# Side-chain swaps in a nanobody designed against a Vibrio aldolase

The target is 2,4-dihydroxyhept-2-ene-1,7-dioic acid aldolase from Vibrio, or possibly one domain of it. The site is largely helical, with contributions from a strand and loops.

Target sequence: MEKYTVIHSEHVSKYLVVLCRHFARKVEANWDDENGEVHFPMGKAYMRADGTTNTLTIRCTAEDEHKVNGVISIIDSHVNMFSRREALELSWQTT

Starting nanobody sequence: EVQLVESGGGVVQPGGSLRLSCVASRILSSDSWMAWYRQTPGNQRDWLATILGNGMTLYADSVKGRFTVSRDNAKNTVYLQMNSLRPEDTALYYCRDLEDGYWGQGTLVTVSS

The two are predicted to dock like this:
Amino acid sequence: MEKYTVIHSEHVSKYLVVLCRHFARKVEANWDDENGEVHFPMGKAYMRADGTTNTLTIRCTAEDEHKVNGVISIIDSHVNMFSRREALELSWQTT
Amino acid sequence: EVQLVESGGGVVQPGGSLRLSCVASRILSSDSWMAWYRQTPGNQRDWLATILGNGMTLYADSVKGRFTVSRDNAKNTVYLQMNSLRPEDTALYYCRDLEDGYWGQGTLVTVSS
């Protein structure tokens, strides 16, 4: 089961790094300036920042929809913590 | 810094019930997310249940329908109600504050006939 969102910003690499660094204090995470992977207890999040399109794609995966929605809830509650100067509204779509 | 203290472990027969408690040393924030794990000797800690700041609960398939996580923010406490216990549930049970990454010291649950 997978859902994803696409965030548009000039700061997408910074957002990826800040989110992954934050979550790495809590759970297993690996990242660089363009890609990130976070292992939550109920599922995983994969992030890709593309500086040429100014997009950050976040894909949340888990065994079922309820667990995917759990990962989404964690992501939603943390994104605006690091993007206070930009009002980010996330729209999640099923793949 | 948050300190977590688990309690409520003990010896119980198969089919029995226990309620574990996890008391935090300070008020948990509304965006804190808390989890229960368990560990048997020589193995990694296994995730069991999570309760998010918005009250959403999630369970590992191995315990879904038998275990219930809940929280009482007025008491800075998270609970794990364990029903229909089986010998394979024997383990050291930990709570964890996933927002700050702290672990408790664990409480032992033994399920034996």

The binder has 113 residues, numbered sequentially rather than by an antibody scheme. All structures and binding outcomes are computed, and none has been checked by experiment. Each round alters the parent sequence, meaning the best design so far, and a swap is carried forward only where stated.

## 1. Tyr59Val

Tyr59, in the binder's CDR2, only grazes target Lys67. Predicted affinity after Tyr59Val stands below that of the parent sequence. Valine keeps the same marginal contact, so the contacts do not explain the loss.

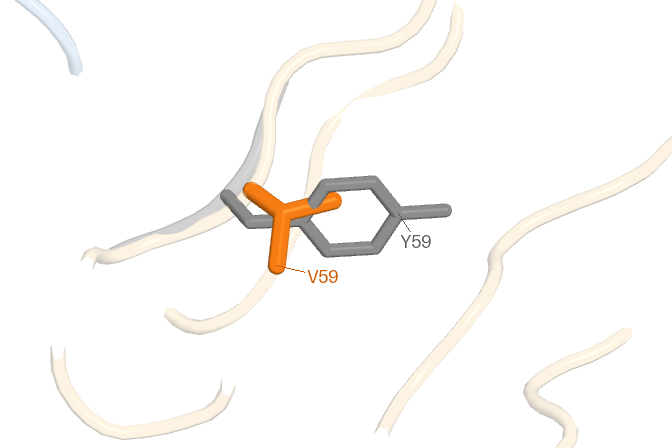
Tyr59Val is shown with the old side chain gray and the new one orange; target residues, blue in other close-ups, are too distant to appear. Each close-up shows one of several predicted models, with close polar atoms joined by dashes; the text follows the consensus of the predictions, so the two can differ.

## 2. Met56Leu

Met56 in CDR2 lies against target His66, Asn69 and Gly70. When modelled, Met56Leu hurts binding badly. Leucine retains only His66, probably because its shorter, branched side chain cannot follow the helix as methionine does.

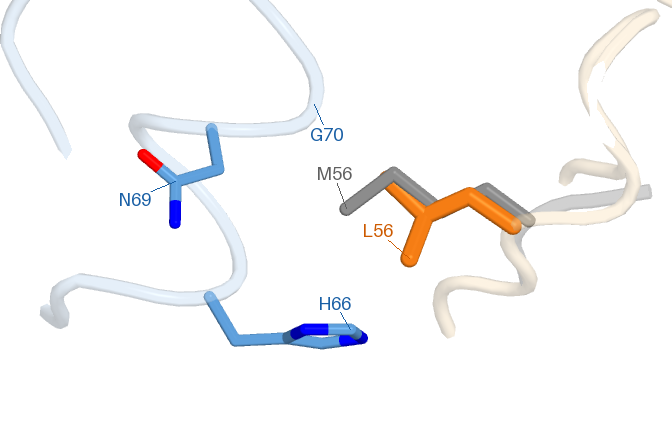
Met56Leu is shown with target His66, Asn69 and Gly70.

## 3. Leu98Asn

Leu98 in CDR3 brushes target Lys26 and Pro41. For the Leu98Asn variant, predicted affinity holds about steady. Asparagine keeps a faint contact with Lys26 alone, which suggests that leucine contributes little here.

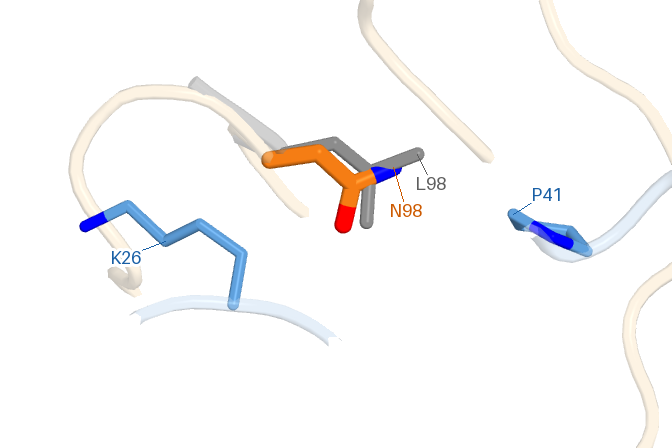
Leu98Asn is shown with target Lys26 and Pro41.

## 4. Leu58Glu

Leu58 in CDR2 nestles among target Met42, His66, Lys67 and Gly70. The computed verdict on Leu58Glu is strongly detrimental. No reliable bound arrangement emerges, plausibly because burying a carboxylate in this patch is costly, even beside a lysine.

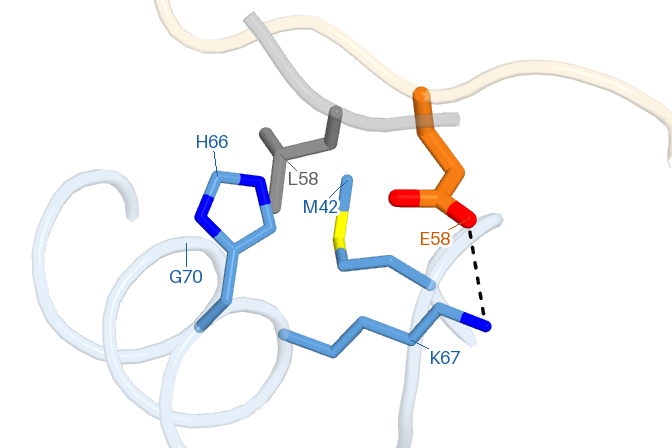
Leu58Glu is shown with target Met42, His66, Lys67 and Gly70.

## 5. Leu98Met

Binder Leu98 sits at the fringe of target Lys26 and Pro41. Introducing Leu98Met gives an improvement in predicted binding, and the swap joins the parent sequence. Methionine lightly touches both residues and also target Val27, while binder Asp61 no longer lies near the like charge of target Asp64. Longer reach or reduced repulsion may help, though neither is a clear explanation.

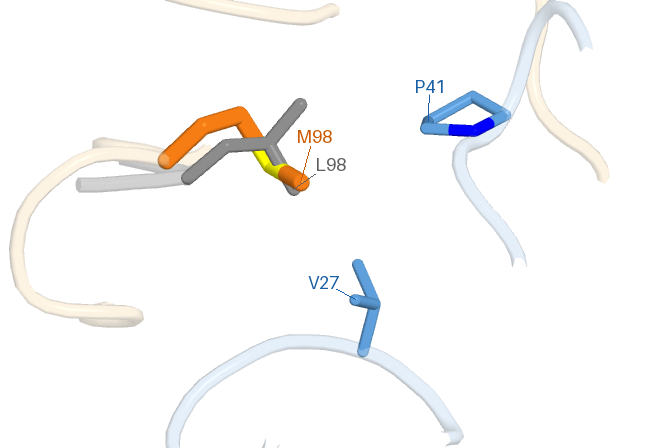
Leu98Met is shown with target Val27 and Pro41.

## 6. Tyr59Arg

Binder Tyr59 makes only glancing contact with target Lys67. Tyr59Arg weakens predicted binding. Arginine touches that lysine just as lightly, leaving the loss unexplained. Since valine also falls short, tyrosine may support the binder's own structure.

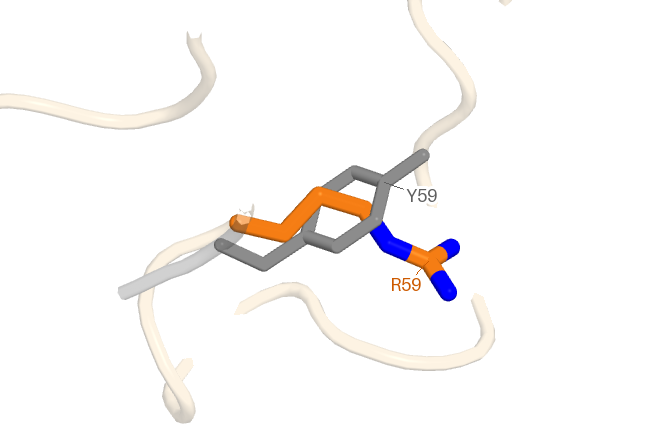
Tyr59Arg is shown with no target residue near enough to draw.

## 7. Arg96Ile

Arg96 in CDR3 rests against target Lys26 and hydrogen-bonds to its backbone. Predicted affinity after Arg96Ile stands above that of the parent sequence, and the swap is kept alongside Leu98Met.

Isoleucine preserves the packing without the hydrogen bond, and other contacts rearrange. Binder Trp33 gains target Pro41, binder Asp100 forms a salt bridge with target Arg25, and binder Gly101 gains a backbone hydrogen bond to target Lys26 as binder Glu99 loses one. Removing a positive charge beside two basic target residues probably lets the loop settle better.

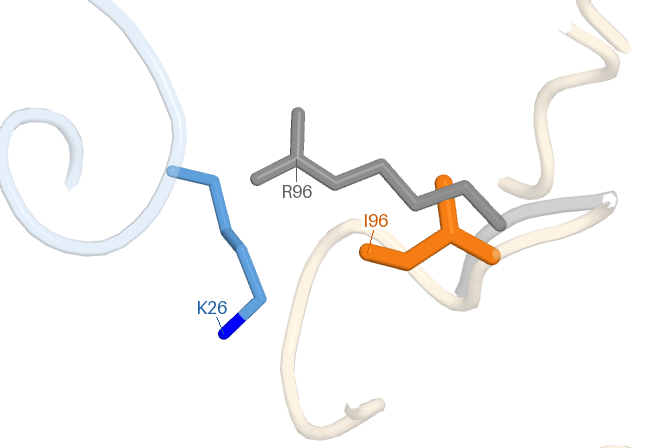
Arg96Ile is shown with target Lys26.

## 8. Met56Gln

Binder Met56 covers target His66, Asn69 and Gly70. In the calculation, Met56Gln hurts binding. Glutamine gives up that packing and hydrogen-bonds to target Ser73, while binder Asn54 loses its own bond to that serine. The design seems to sacrifice packing for no net polar gain.

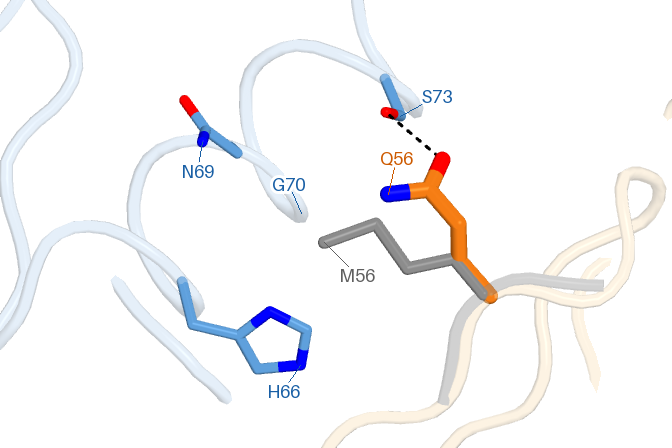
Met56Gln is shown with target His66, Asn69, Gly70 and Ser73.

## 9. Asp100Ser

Asp100 in CDR3 pairs with target Arg25 in a salt bridge. For the Asp100Ser variant, predicted affinity declines sharply. Serine merely skims target Lys26. Binder Ile96 loses its packing and Gly101 its hydrogen bond at that lysine, and binder Trp33 loses target Pro41, suggesting that the salt bridge positions the whole loop.

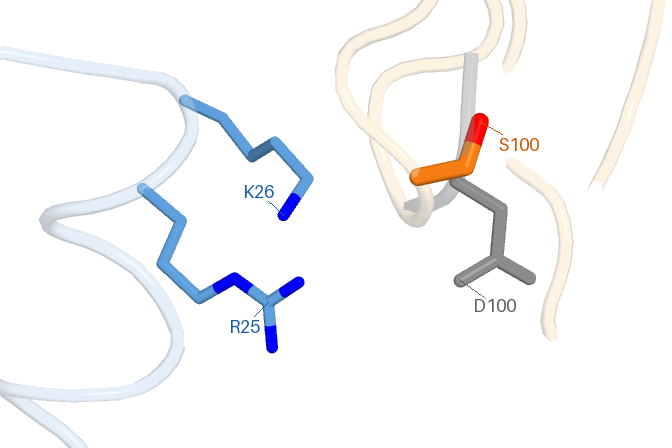
Asp100Ser is shown with target Arg25 and Lys26.

## 10. Leu52Gln

Leu52 in CDR2 sits against target Ile74. Leu52Gln is computed to be detrimental. Glutamine instead hydrogen-bonds to target Ser73 and the backbone of Gly70. These bonds apparently do not repay the lost hydrophobic contact and the cost of stripping water from an amide.

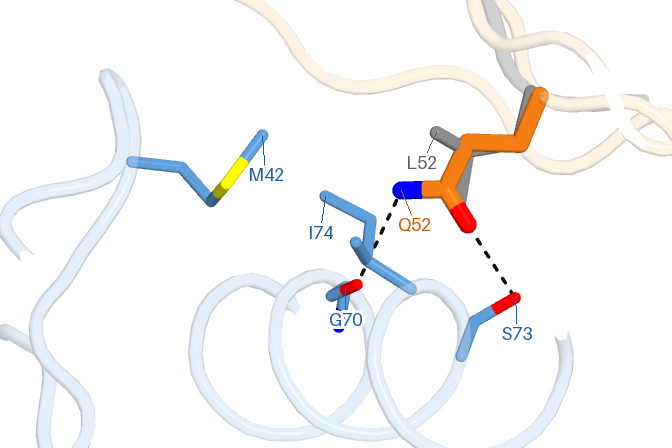
Leu52Gln is shown with target Met42, Gly70, Ser73 and Ile74.

## 11. Glu99Leu

Glu99 in CDR3 hydrogen-bonds to target His22 and His78 and makes a backbone hydrogen bond to target Arg25. Introducing Glu99Leu brings a steep decline in predicted binding. Leucine lies against both histidines without those bonds, and binder Ile96 loses its packing against target Lys26. The histidines appear to need a polar partner.

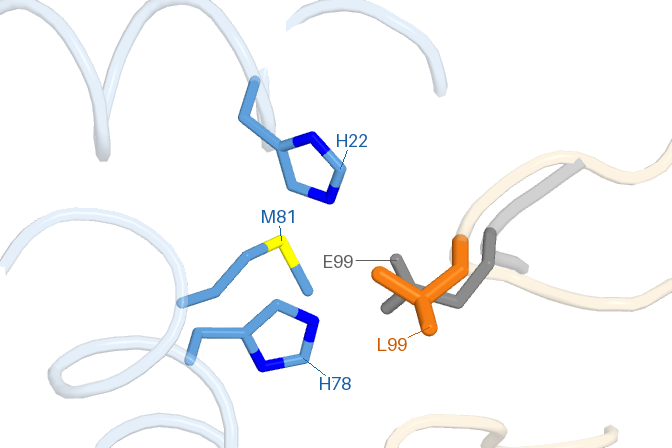
Glu99Leu is shown with target His22, His78 and Met81.

## 12. Gly101Asp

Gly101 in CDR3 makes a backbone hydrogen bond to target Lys26. Gly101Asp weakens modelled binding. Aspartate forms a salt bridge with target Arg25, and backbone bonding to Lys26 passes to binder Asp97 and Asp100. The added contacts do not account for the decline; the loop may prefer a shape that glycine adopts more easily.

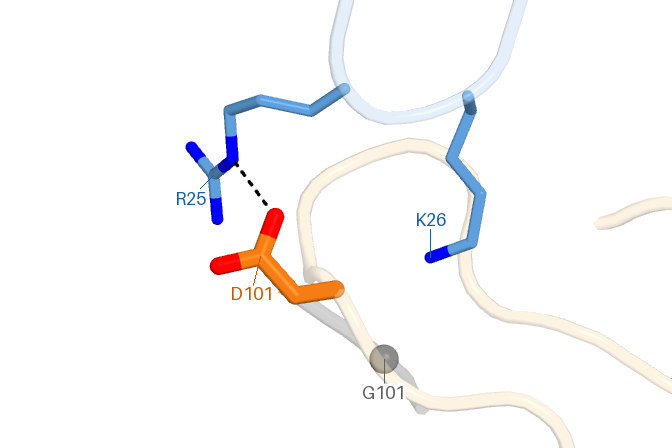
Gly101Asp is shown with target Arg25 and Lys26, with the old binder laid onto the new pose.

## 13. Leu58Val

Binder Leu58 spans target Met42, His66, Lys67 and Gly70. Predicted affinity after Leu58Val stands below that of the parent sequence. Valine holds Met42 and Lys67 but loses the other two, so it is probably too short despite being nonpolar.

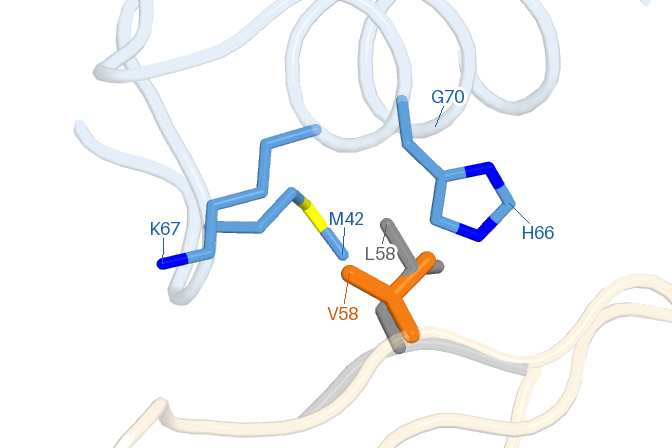
Leu58Val is shown with target Met42, His66, Lys67 and Gly70.

## 14. Gly101Tyr

Binder Gly101 engages target Lys26 through a backbone hydrogen bond. When modelled, Gly101Tyr hurts binding. Tyrosine lacks that bond and scarcely reaches target Arg25, and binder Trp33 loses target Pro41. Together with the aspartate result, this suggests that the loop accommodates a side chain poorly here.

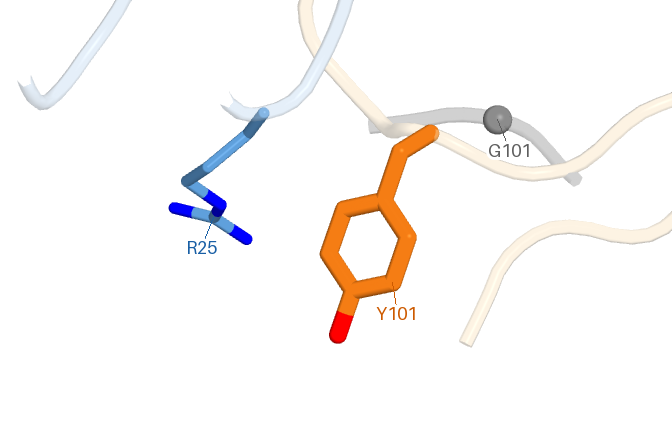
Gly101Tyr is shown with target Arg25.

## 15. Thr50Asn

Thr50 in CDR2 presses against target Met42. For the Thr50Asn variant, expected affinity drops steeply. Asparagine makes only faint contact with target Pro41 and Met42. Threonine's methyl group likely suits the methionine better than a polar amide does.

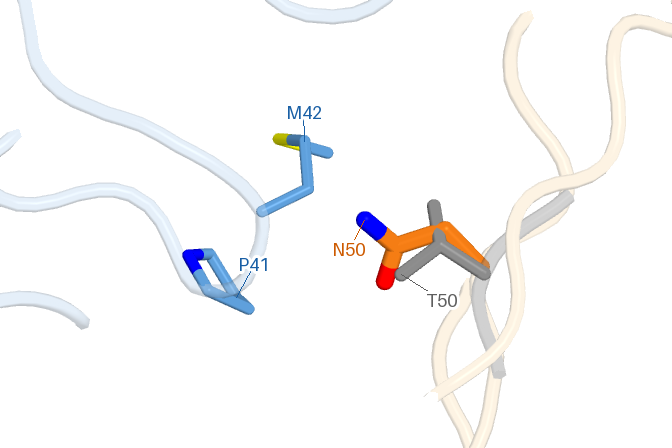
Thr50Asn is shown with target Pro41 and Met42.

## 16. Leu52Phe

Binder Leu52 contacts target Ile74. The computed verdict on Leu52Phe is severely detrimental. The ring covers target Gly70, Ser73 and Ile74, but binder Asn54 loses its bond to Ser73 and binder Met56 its contact with Gly70. The extra bulk appears to crowd out useful neighbors.

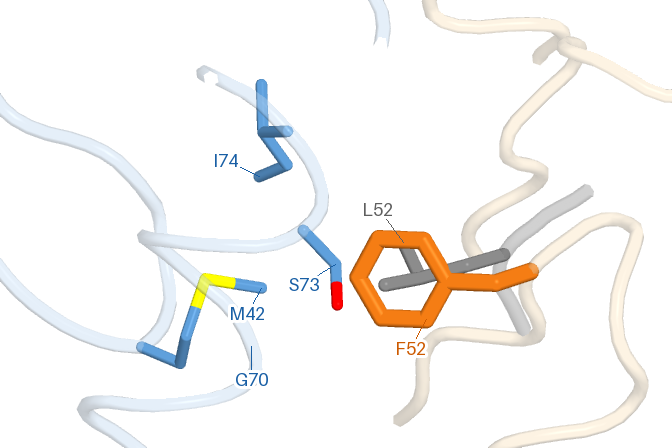
Leu52Phe is shown with target Met42, Gly70, Ser73 and Ile74.

## 17. Leu58Thr

Binder Leu58 links the target's loop residue Met42 to its helical His66, Lys67 and Gly70. Introducing Leu58Thr gives a large decline in predicted binding. Only the Met42 contact survives. Threonine resembles valine in size yet costs more, so polarity probably compounds the short reach.

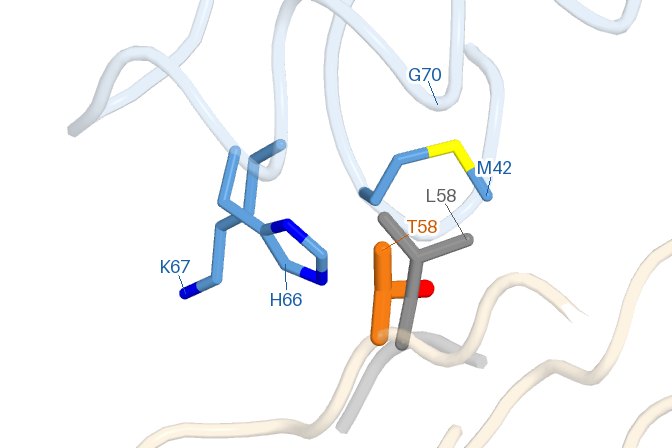
Leu58Thr is shown with target Met42, His66, Lys67 and Gly70.

## 18. Asp31Tyr

Asp31 in CDR1 just reaches target Ser77. Asp31Tyr has essentially no effect on predicted binding. Tyrosine makes the same slight contact, consistent with a peripheral position.

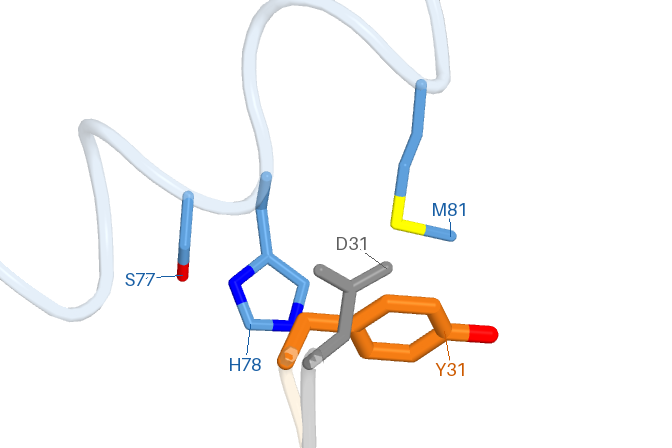
Asp31Tyr is shown with target Ser77, His78 and Met81.

## 19. Leu58Asp

Binder Leu58 occupies the space between target Met42, His66, Lys67 and Gly70. Leu58Asp greatly weakens predicted binding. As with glutamate, the complex cannot be modelled with confidence, which suggests that this patch rejects a negative charge.

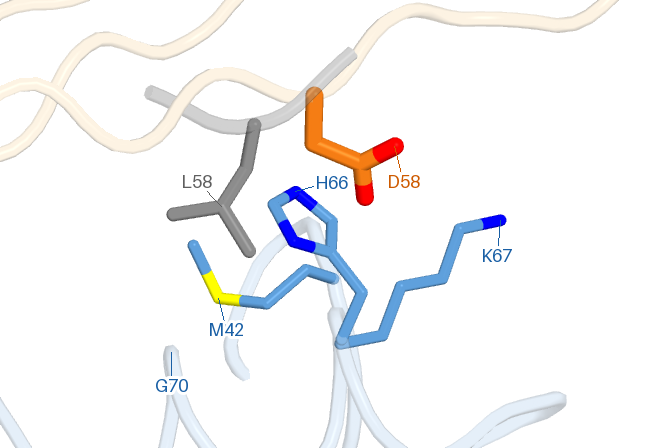
Leu58Asp is shown with target Met42, His66, Lys67 and Gly70.

## The resulting design

The best design carries Leu98Met + Arg96Ile. Its predicted binding is far better than that of the starting nanobody, and its interface is modelled with confidence.

Final sequence: EVQLVESGGGVVQPGGSLRLSCVASRILSSDSWMAWYRQTPGNQRDWLATILGNGMTLYADSVKGRFTVSRDNAKNTVYLQMNSLRPEDTALYYCIDMEDGYWGQGTLVTVSS

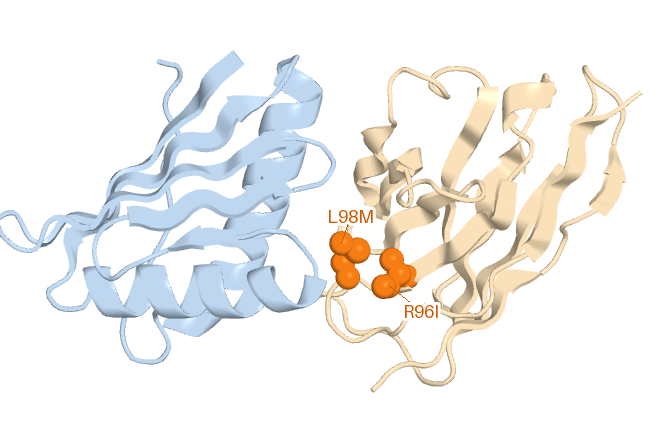
The final complex is shown with the target pale blue, the binder pale orange and the side chains from Leu98Met + Arg96Ile as orange spheres.

## What the predictions favor

In CDR2, the predictions favor closely fitted, mostly nonpolar side chains against target Met42 and the helix from His66 to Ile74. Binder Leu58 outperforms shorter, polar and acidic replacements. Position 56 favors methionine's flexible reach, 52 a medium-sized aliphatic group, and 50 threonine. Binder Trp33 and Trp47 pack around target Pro41, and binder Asn54, Thr57 and Asp61 add polar contacts, but no swap tests these five.

In CDR3, the predictions favor acidic residues at specific places: Glu99 facing target His22 and His78, and Asp100 facing target Arg25. Near target Lys26, they prefer isoleucine over arginine at binder position 96, methionine at 98 and glycine at 101.

The predictions argue against making the CDR2 packing residues more polar, adding a ring at 52, removing either of those CDR3 acids, or replacing Tyr59 merely because it makes little contact. A new hydrogen bond or salt bridge is not enough to improve predicted binding, and it must be weighed against the contacts it displaces.